# Mutating a nanobody against a bacterial HxlR-type protein

Target, a bacterial HTH hxlR-type domain-containing protein: MRWEELSEQPCSLARVLAILGDRWTLLVLRDCFLGVRRFDDFERSLGVTRHVLADRLKRLVEAEILAKVPYQERPLREEYRLTEKGMELYPAILSLVNWGDRHLAGVEGPPLEHVHKHCGQHMHGVLVCSECGEPLHARDVTVREGLFWKGRLLRRG

Starting nanobody (VHH), numbered sequentially along the chain: QVQLQESGGGLVQPGGSLRLSCAASGRTFGVLETGWFRQAPGKGREFVASINVIYGYTDYTDSVKGRFTISRDNAKNTMYLQMNNLKPEDTATYYCARIDDSFGGPREEEYSHWGQGTQVTVSS

All structures and changes in binding described here are computational predictions, and none has been checked by experiment.

## Variant 1: D101W

D101W, in the nanobody's CDR3, is predicted to weaken binding. A small acid becomes a bulky aromatic, but neither version docks reliably, so no contact explains the loss.

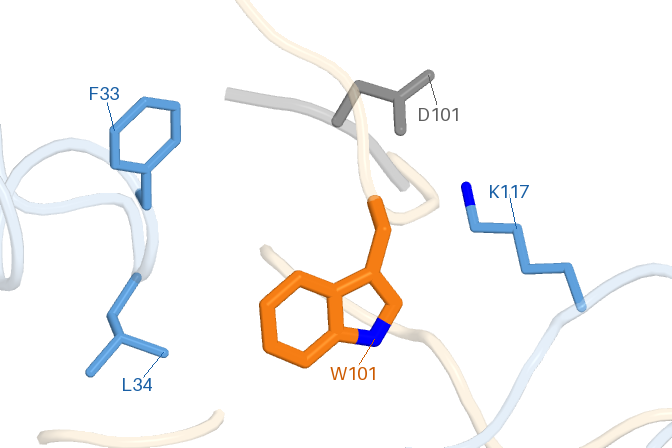
D101W near target F33, L34 and K117, with the old side chain gray, the new one orange and target residues blue. Dashes in these pictures mark polar contacts in a single prediction; only those that persist from model to model count as bonds in the text.

## Variant 2: R107L

R107L leaves predicted binding about the same. Removing this CDR3 charge does not settle the docking, and the starting design is kept.

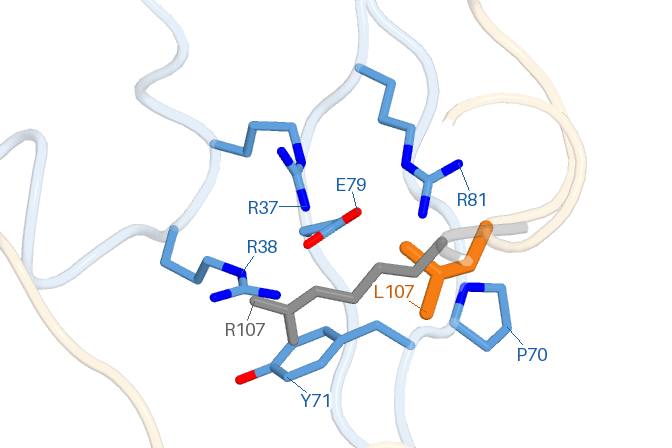
R107L near target R38, Y71 and E79.

## Variant 3: Y57R

Y57R, in CDR2, is predicted to weaken binding. A positive charge replaces an aromatic ring, but with the placement still uncertain, the cause is unclear.

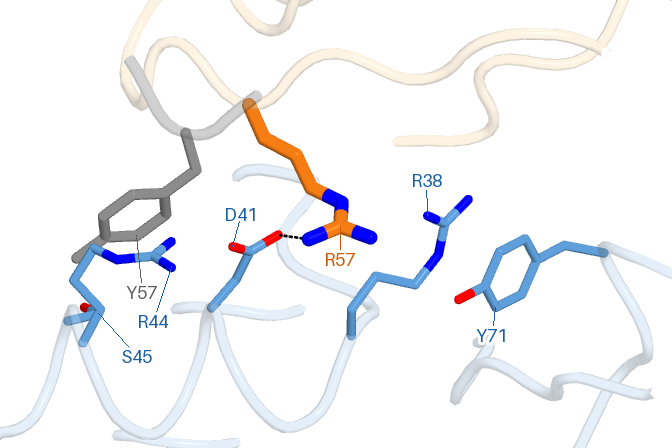
Y57R near target D41, R44 and S45.

## Variant 4: F29Y, N52I, I99N

Together, F29Y, N52I and I99N are predicted to strengthen binding, and a defined interface appears. Y29 in CDR1 rests against target V115 and G120, while I52 in CDR2 meets target G35. N99 in CDR3 has no lasting contact. The packing may help anchor the nanobody, though no single mutation can be credited. All three are carried forward.

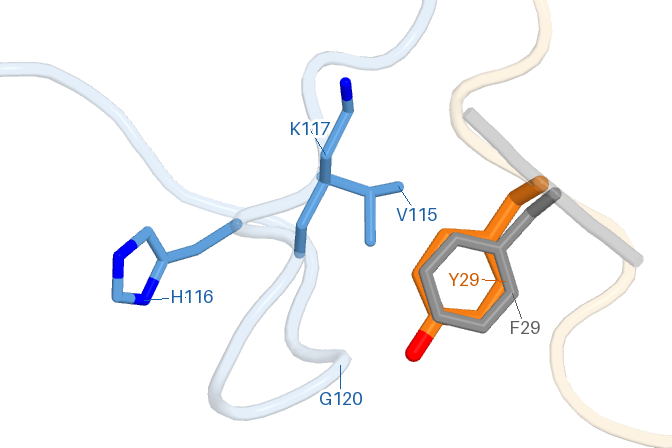
F29Y near target V115, K117 and G120.

## Variant 5: S102P, F103S, G105S, P106I

The CDR3 mutations S102P, F103S, G105S and P106I are predicted to strengthen binding greatly. P102 lies against target F33 and M87, where serine had no stable partner, and its backbone hydrogen-bonds to target R37. S103 keeps only M87 of the phenylalanine's target partners F33, L82 and M87. S105 hydrogen-bonds to target E79 and leans on R81, whereas I106 gives up the proline's contact with target R38.

Elsewhere, nanobody Y29 gains a hydrogen bond to the target K117 backbone, and nanobody L32 reaches target G35. Losses include the salt bridge from nanobody E33 to target R37. Proline may stiffen the loop while covering a hydrophobic patch, but the four effects cannot be separated. This becomes the best design so far.

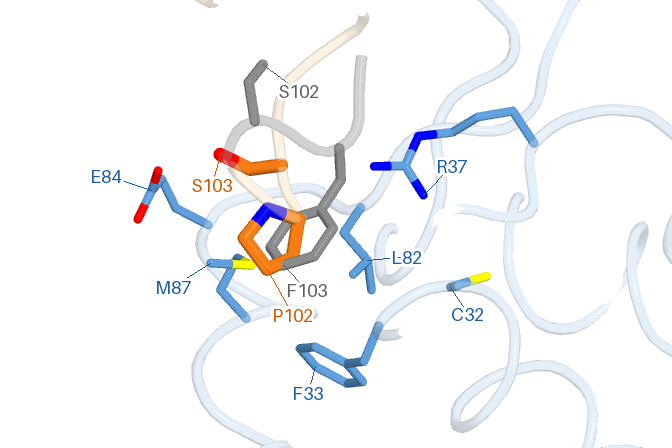
F103S and S102P near target F33, R37, L82 and M87.

## Variant 6: R107E

R107E is predicted to weaken binding relative to variant 5. Nanobody R107 lies against target Y71, close to the like charge of R38. Glutamate removes that repulsion but only grazes Y71, and a restored salt bridge from nanobody E33 to target R37 does not compensate. Lost packing, or an acid placed near target E79, may be responsible. R107 stays.

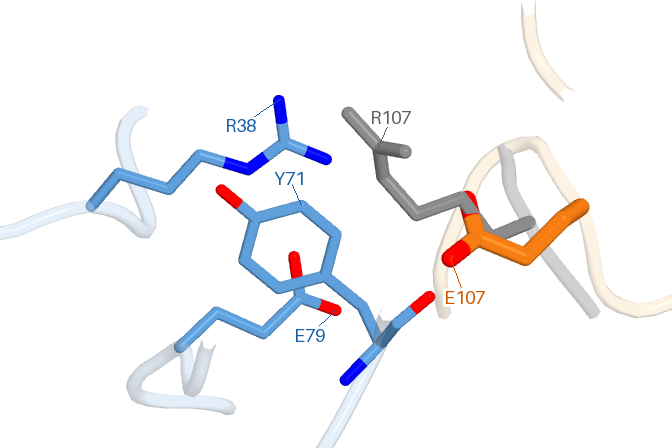
R107E near target R38, Y71 and E79.

## Variant 7: S105G

Reverting with S105G makes little difference to predicted binding. Glycine loses the hydrogen bond to target E79 and most contact with R81. Target R37 trades its bond to the nanobody P102 backbone for a salt bridge with nanobody E33, which may offset the loss. S105 is retained.

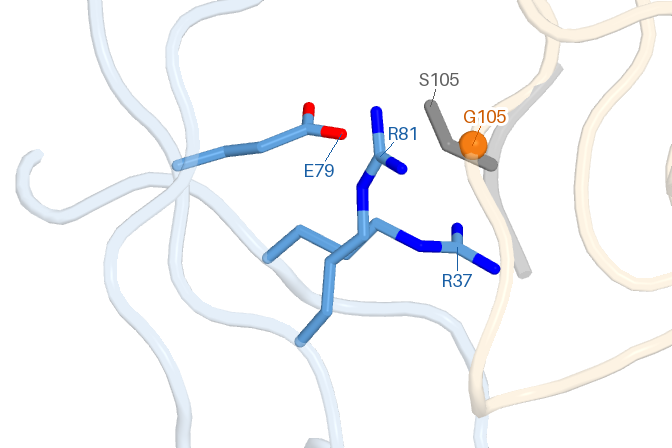
S105G near target R37, E79 and R81.

## Variant 8: E33D, I52P, S105Q

Combining E33D, I52P and S105Q is predicted to weaken binding sharply, and no reliable docking remains. Nanobody E33 has no persistent contact to lose, but I52 lies against target V36 and D41, and S105 bonds to target E79. Proline could distort CDR2, and glutamine may be too long for the serine's site. The set is discarded.

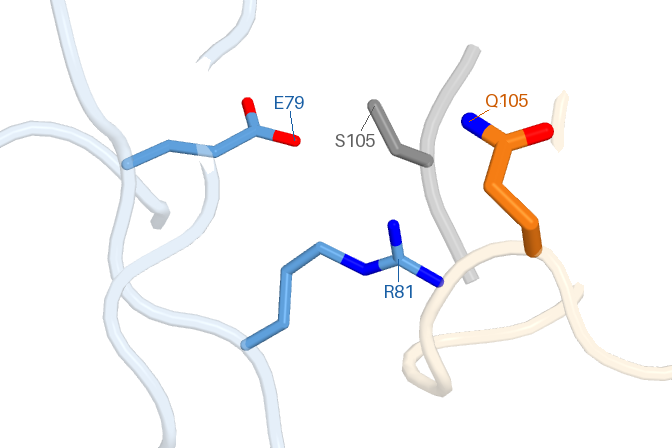
S105Q near target E79 and R81, with the variant overlaid on the earlier design's pose.

## Variant 9: R27F, Y29F, S103G, Y111F

R27F, Y29F, S103G and Y111F are together predicted to weaken binding severely, leaving the placement uncertain. In variant 5, nanobody R27 touches target K117 despite their like charges, Y29 bonds to the K117 backbone, S103 contacts target M87, and Y111 skims target R81. Losing the Y29 hydroxyl or loosening CDR3 with glycine could each contribute. None is kept.

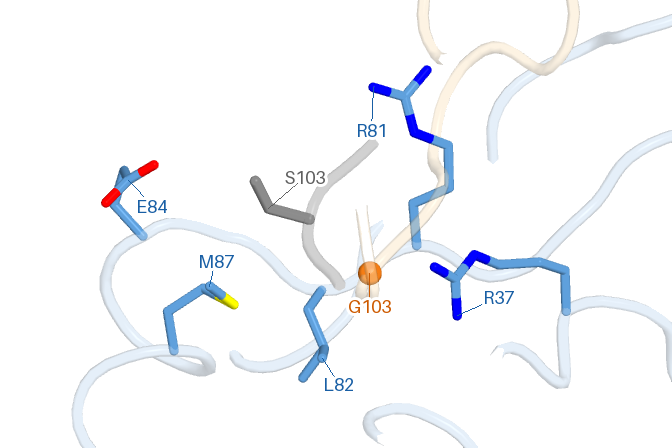
S103G near target R37, L82 and M87, with the variant overlaid on the earlier design's pose.

## Variant 10: Y111K

Y111K, in CDR3, is predicted to strengthen binding. The tyrosine only brushes target R81 and the lysine has no consistent partner, so direct contacts do not explain the gain. Variant 10 is now the best design so far.

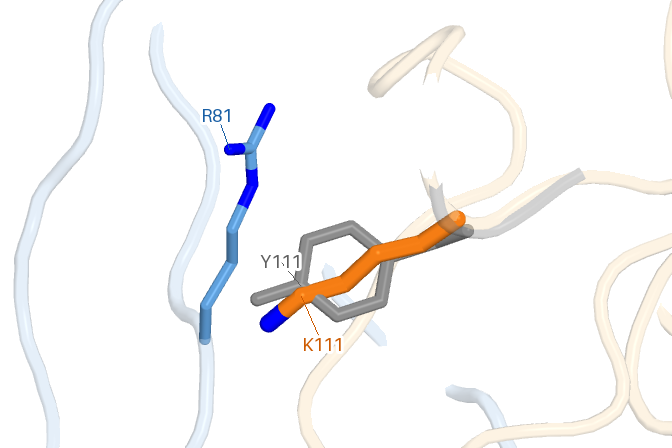
Y111K near target R81.

## Variant 11: S105G

In the K111 background, S105G is predicted to weaken binding. The hydrogen bond to target E79 again disappears, as does the bond between nanobody P102 and target R37. This time nanobody R107 also loses a salt bridge to E79, and nanobody I54 leaves target L112. New bonds from nanobody E33, N99 and D101 to R37 do not make up the difference.

Serine may matter more here than in variant 7 because it now supports a larger network around E79. It stays in place.

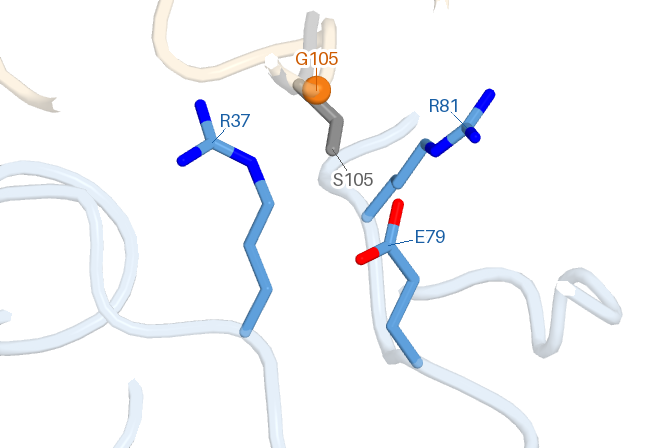
S105G near target R37, E79 and R81.

## Variant 12: Y29F, Y57S, D59I, D100G

A large weakening of binding is predicted for Y29F, Y57S, D59I and D100G, with no dependable docking. In variant 10, nanobody Y57 lies across target D41, R44 and S45 and hydrogen-bonds to the S45 backbone, while nanobody D59 forms a salt bridge with target R38. Serine cannot cover that surface, and isoleucine cannot pair with a charge. The other two mutations alter residues that bond to target K117. Any of these changes could matter, and all are dropped.

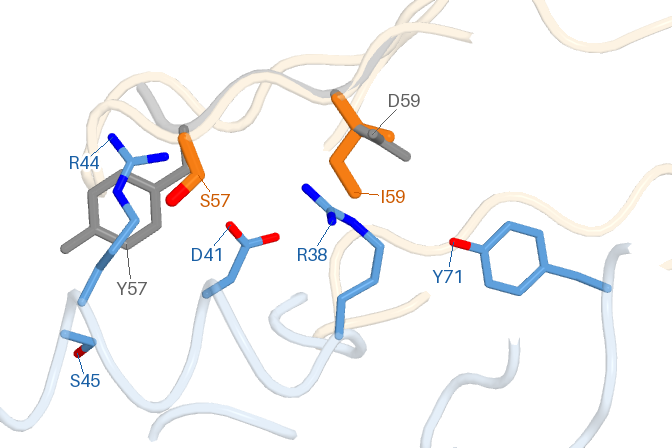
Y57S and D59I near target R38, D41, R44 and S45, with the variant overlaid on the earlier design's pose.

## Variant 13: Y57Q, T58A, D101G

Y57Q, T58A and D101G are predicted to weaken binding markedly. Q57 keeps only R44 of the tyrosine's target partners. A58 loses the threonine's backbone hydrogen bond to target R38, and G101 swaps faint contacts with target R37 and M87 for one with K117. Nanobody Y55 now reaches target S45, but the reduced CDR2 contact probably outweighs this. Variant 10 stands.

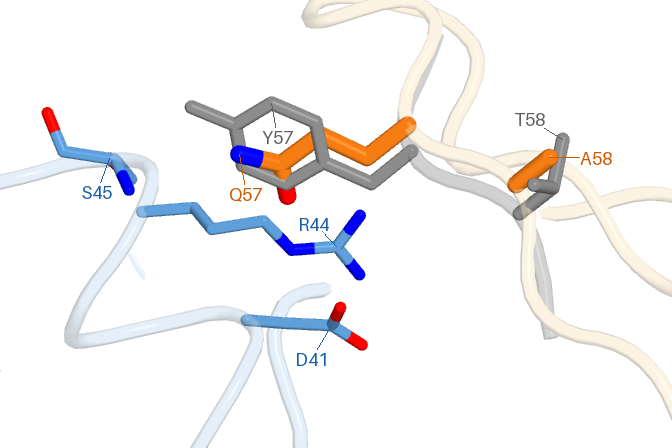
Y57Q and T58A near target D41, R44 and S45.

## Variant 14: E33L, I52L, Y57E, D100S

With E33L, I52L, Y57E and D100S, binding is predicted to weaken greatly, and the docking becomes unreliable. Nanobody E33 only grazes target G35, and D100 bonds to target K117 through a backbone interaction. The CDR2 changes are plausible but unproven causes: leucine reshapes the contact with target V36, and glutamate replaces a broad ring with an acid beside target D41. None is carried forward.

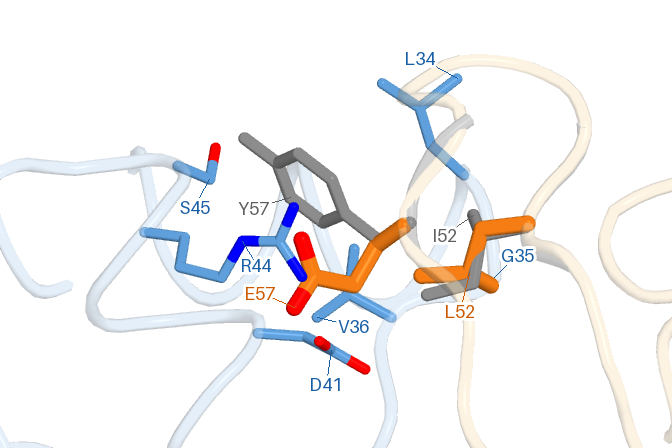
I52L and Y57E near target V36, D41, R44 and S45, with the variant overlaid on the earlier design's pose.

## Variant 15: E108D, S112N

The CDR3 pair E108D and S112N is predicted to strengthen binding. D108 preserves the glutamate's packing and salt bridge with target R81, while nanobody position 112 has no lasting contact before or after. The shorter acid might hold the bridge with less flexibility, but the contacts do not reveal which mutation helps. Both join the best design so far.

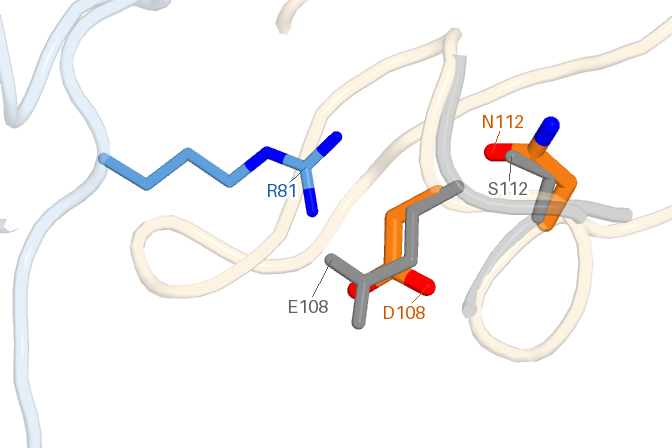
E108D and S112N near target R81.

## Variant 16: R107I

R107I is predicted to weaken binding. Isoleucine still contacts target Y71 and E79 and avoids repelling R38, but it cannot form the arginine's salt bridge with E79. As with R107E, arginine appears worth its unfavorable neighbor once the interface has formed. R107 is kept.

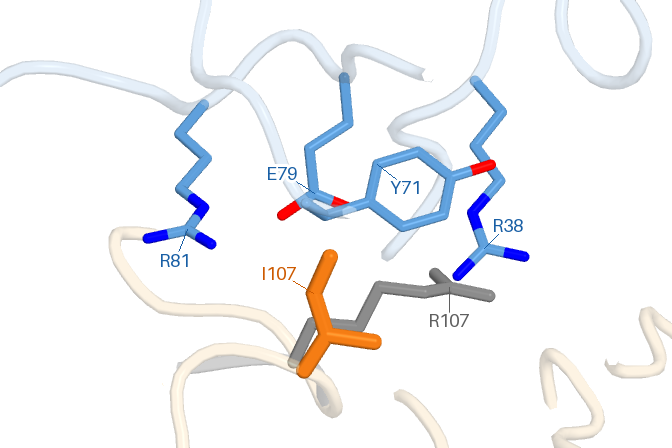
R107I near target R38, Y71 and E79.

## What the target asks of a binder

Variant 15 is the best design overall and is predicted to bind far more strongly than the start.

Its sequence is: QVQLQESGGGLVQPGGSLRLSCAASGRTYGVLETGWFRQAPGKGREFVASIIVIYGYTDYTDSVKGRFTISRDNAKNTMYLQMNNLKPEDTATYYCARNDDPSGSIRDEEKNHWGQGTQVTVSS

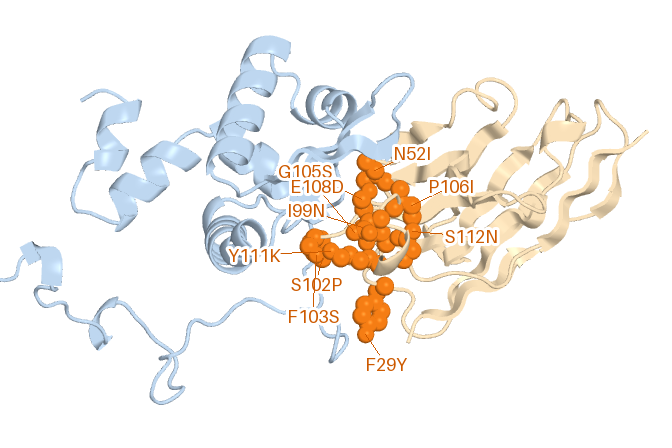
The final complex, with the target pale blue, the nanobody pale orange and side chains that differ from the start as orange spheres.

In CDR3, the predictions favor proline at 102 against target F33 and M87, a small polar serine at 105 and an arginine at 107 for target E79, and an acid at 108 for target R81. The backbone at nanobody 102 and 104 bonds to target R37. Lysine at nanobody 111 is favored without an evident contact.

In CDR1 and CDR2, the favored design places Y29 against target V115, K117 and G120, I52 against G35, V36 and D41, and Y57 across the helix carrying D41, R44 and S45. Nanobody Y55 hydrogen-bonds to target D31, and nanobody D59 and framework D62 pair with target R38 and R77, respectively. Most of these preferences rest on grouped mutations or modelled contacts alone.

The predictions argue against replacing nanobody Y57, since every variant that does so fares worse, and against glycine at 105 once K111 is present. They also disfavor removing R107 merely to relieve repulsion, because its packing and salt bridge appear to be worth more.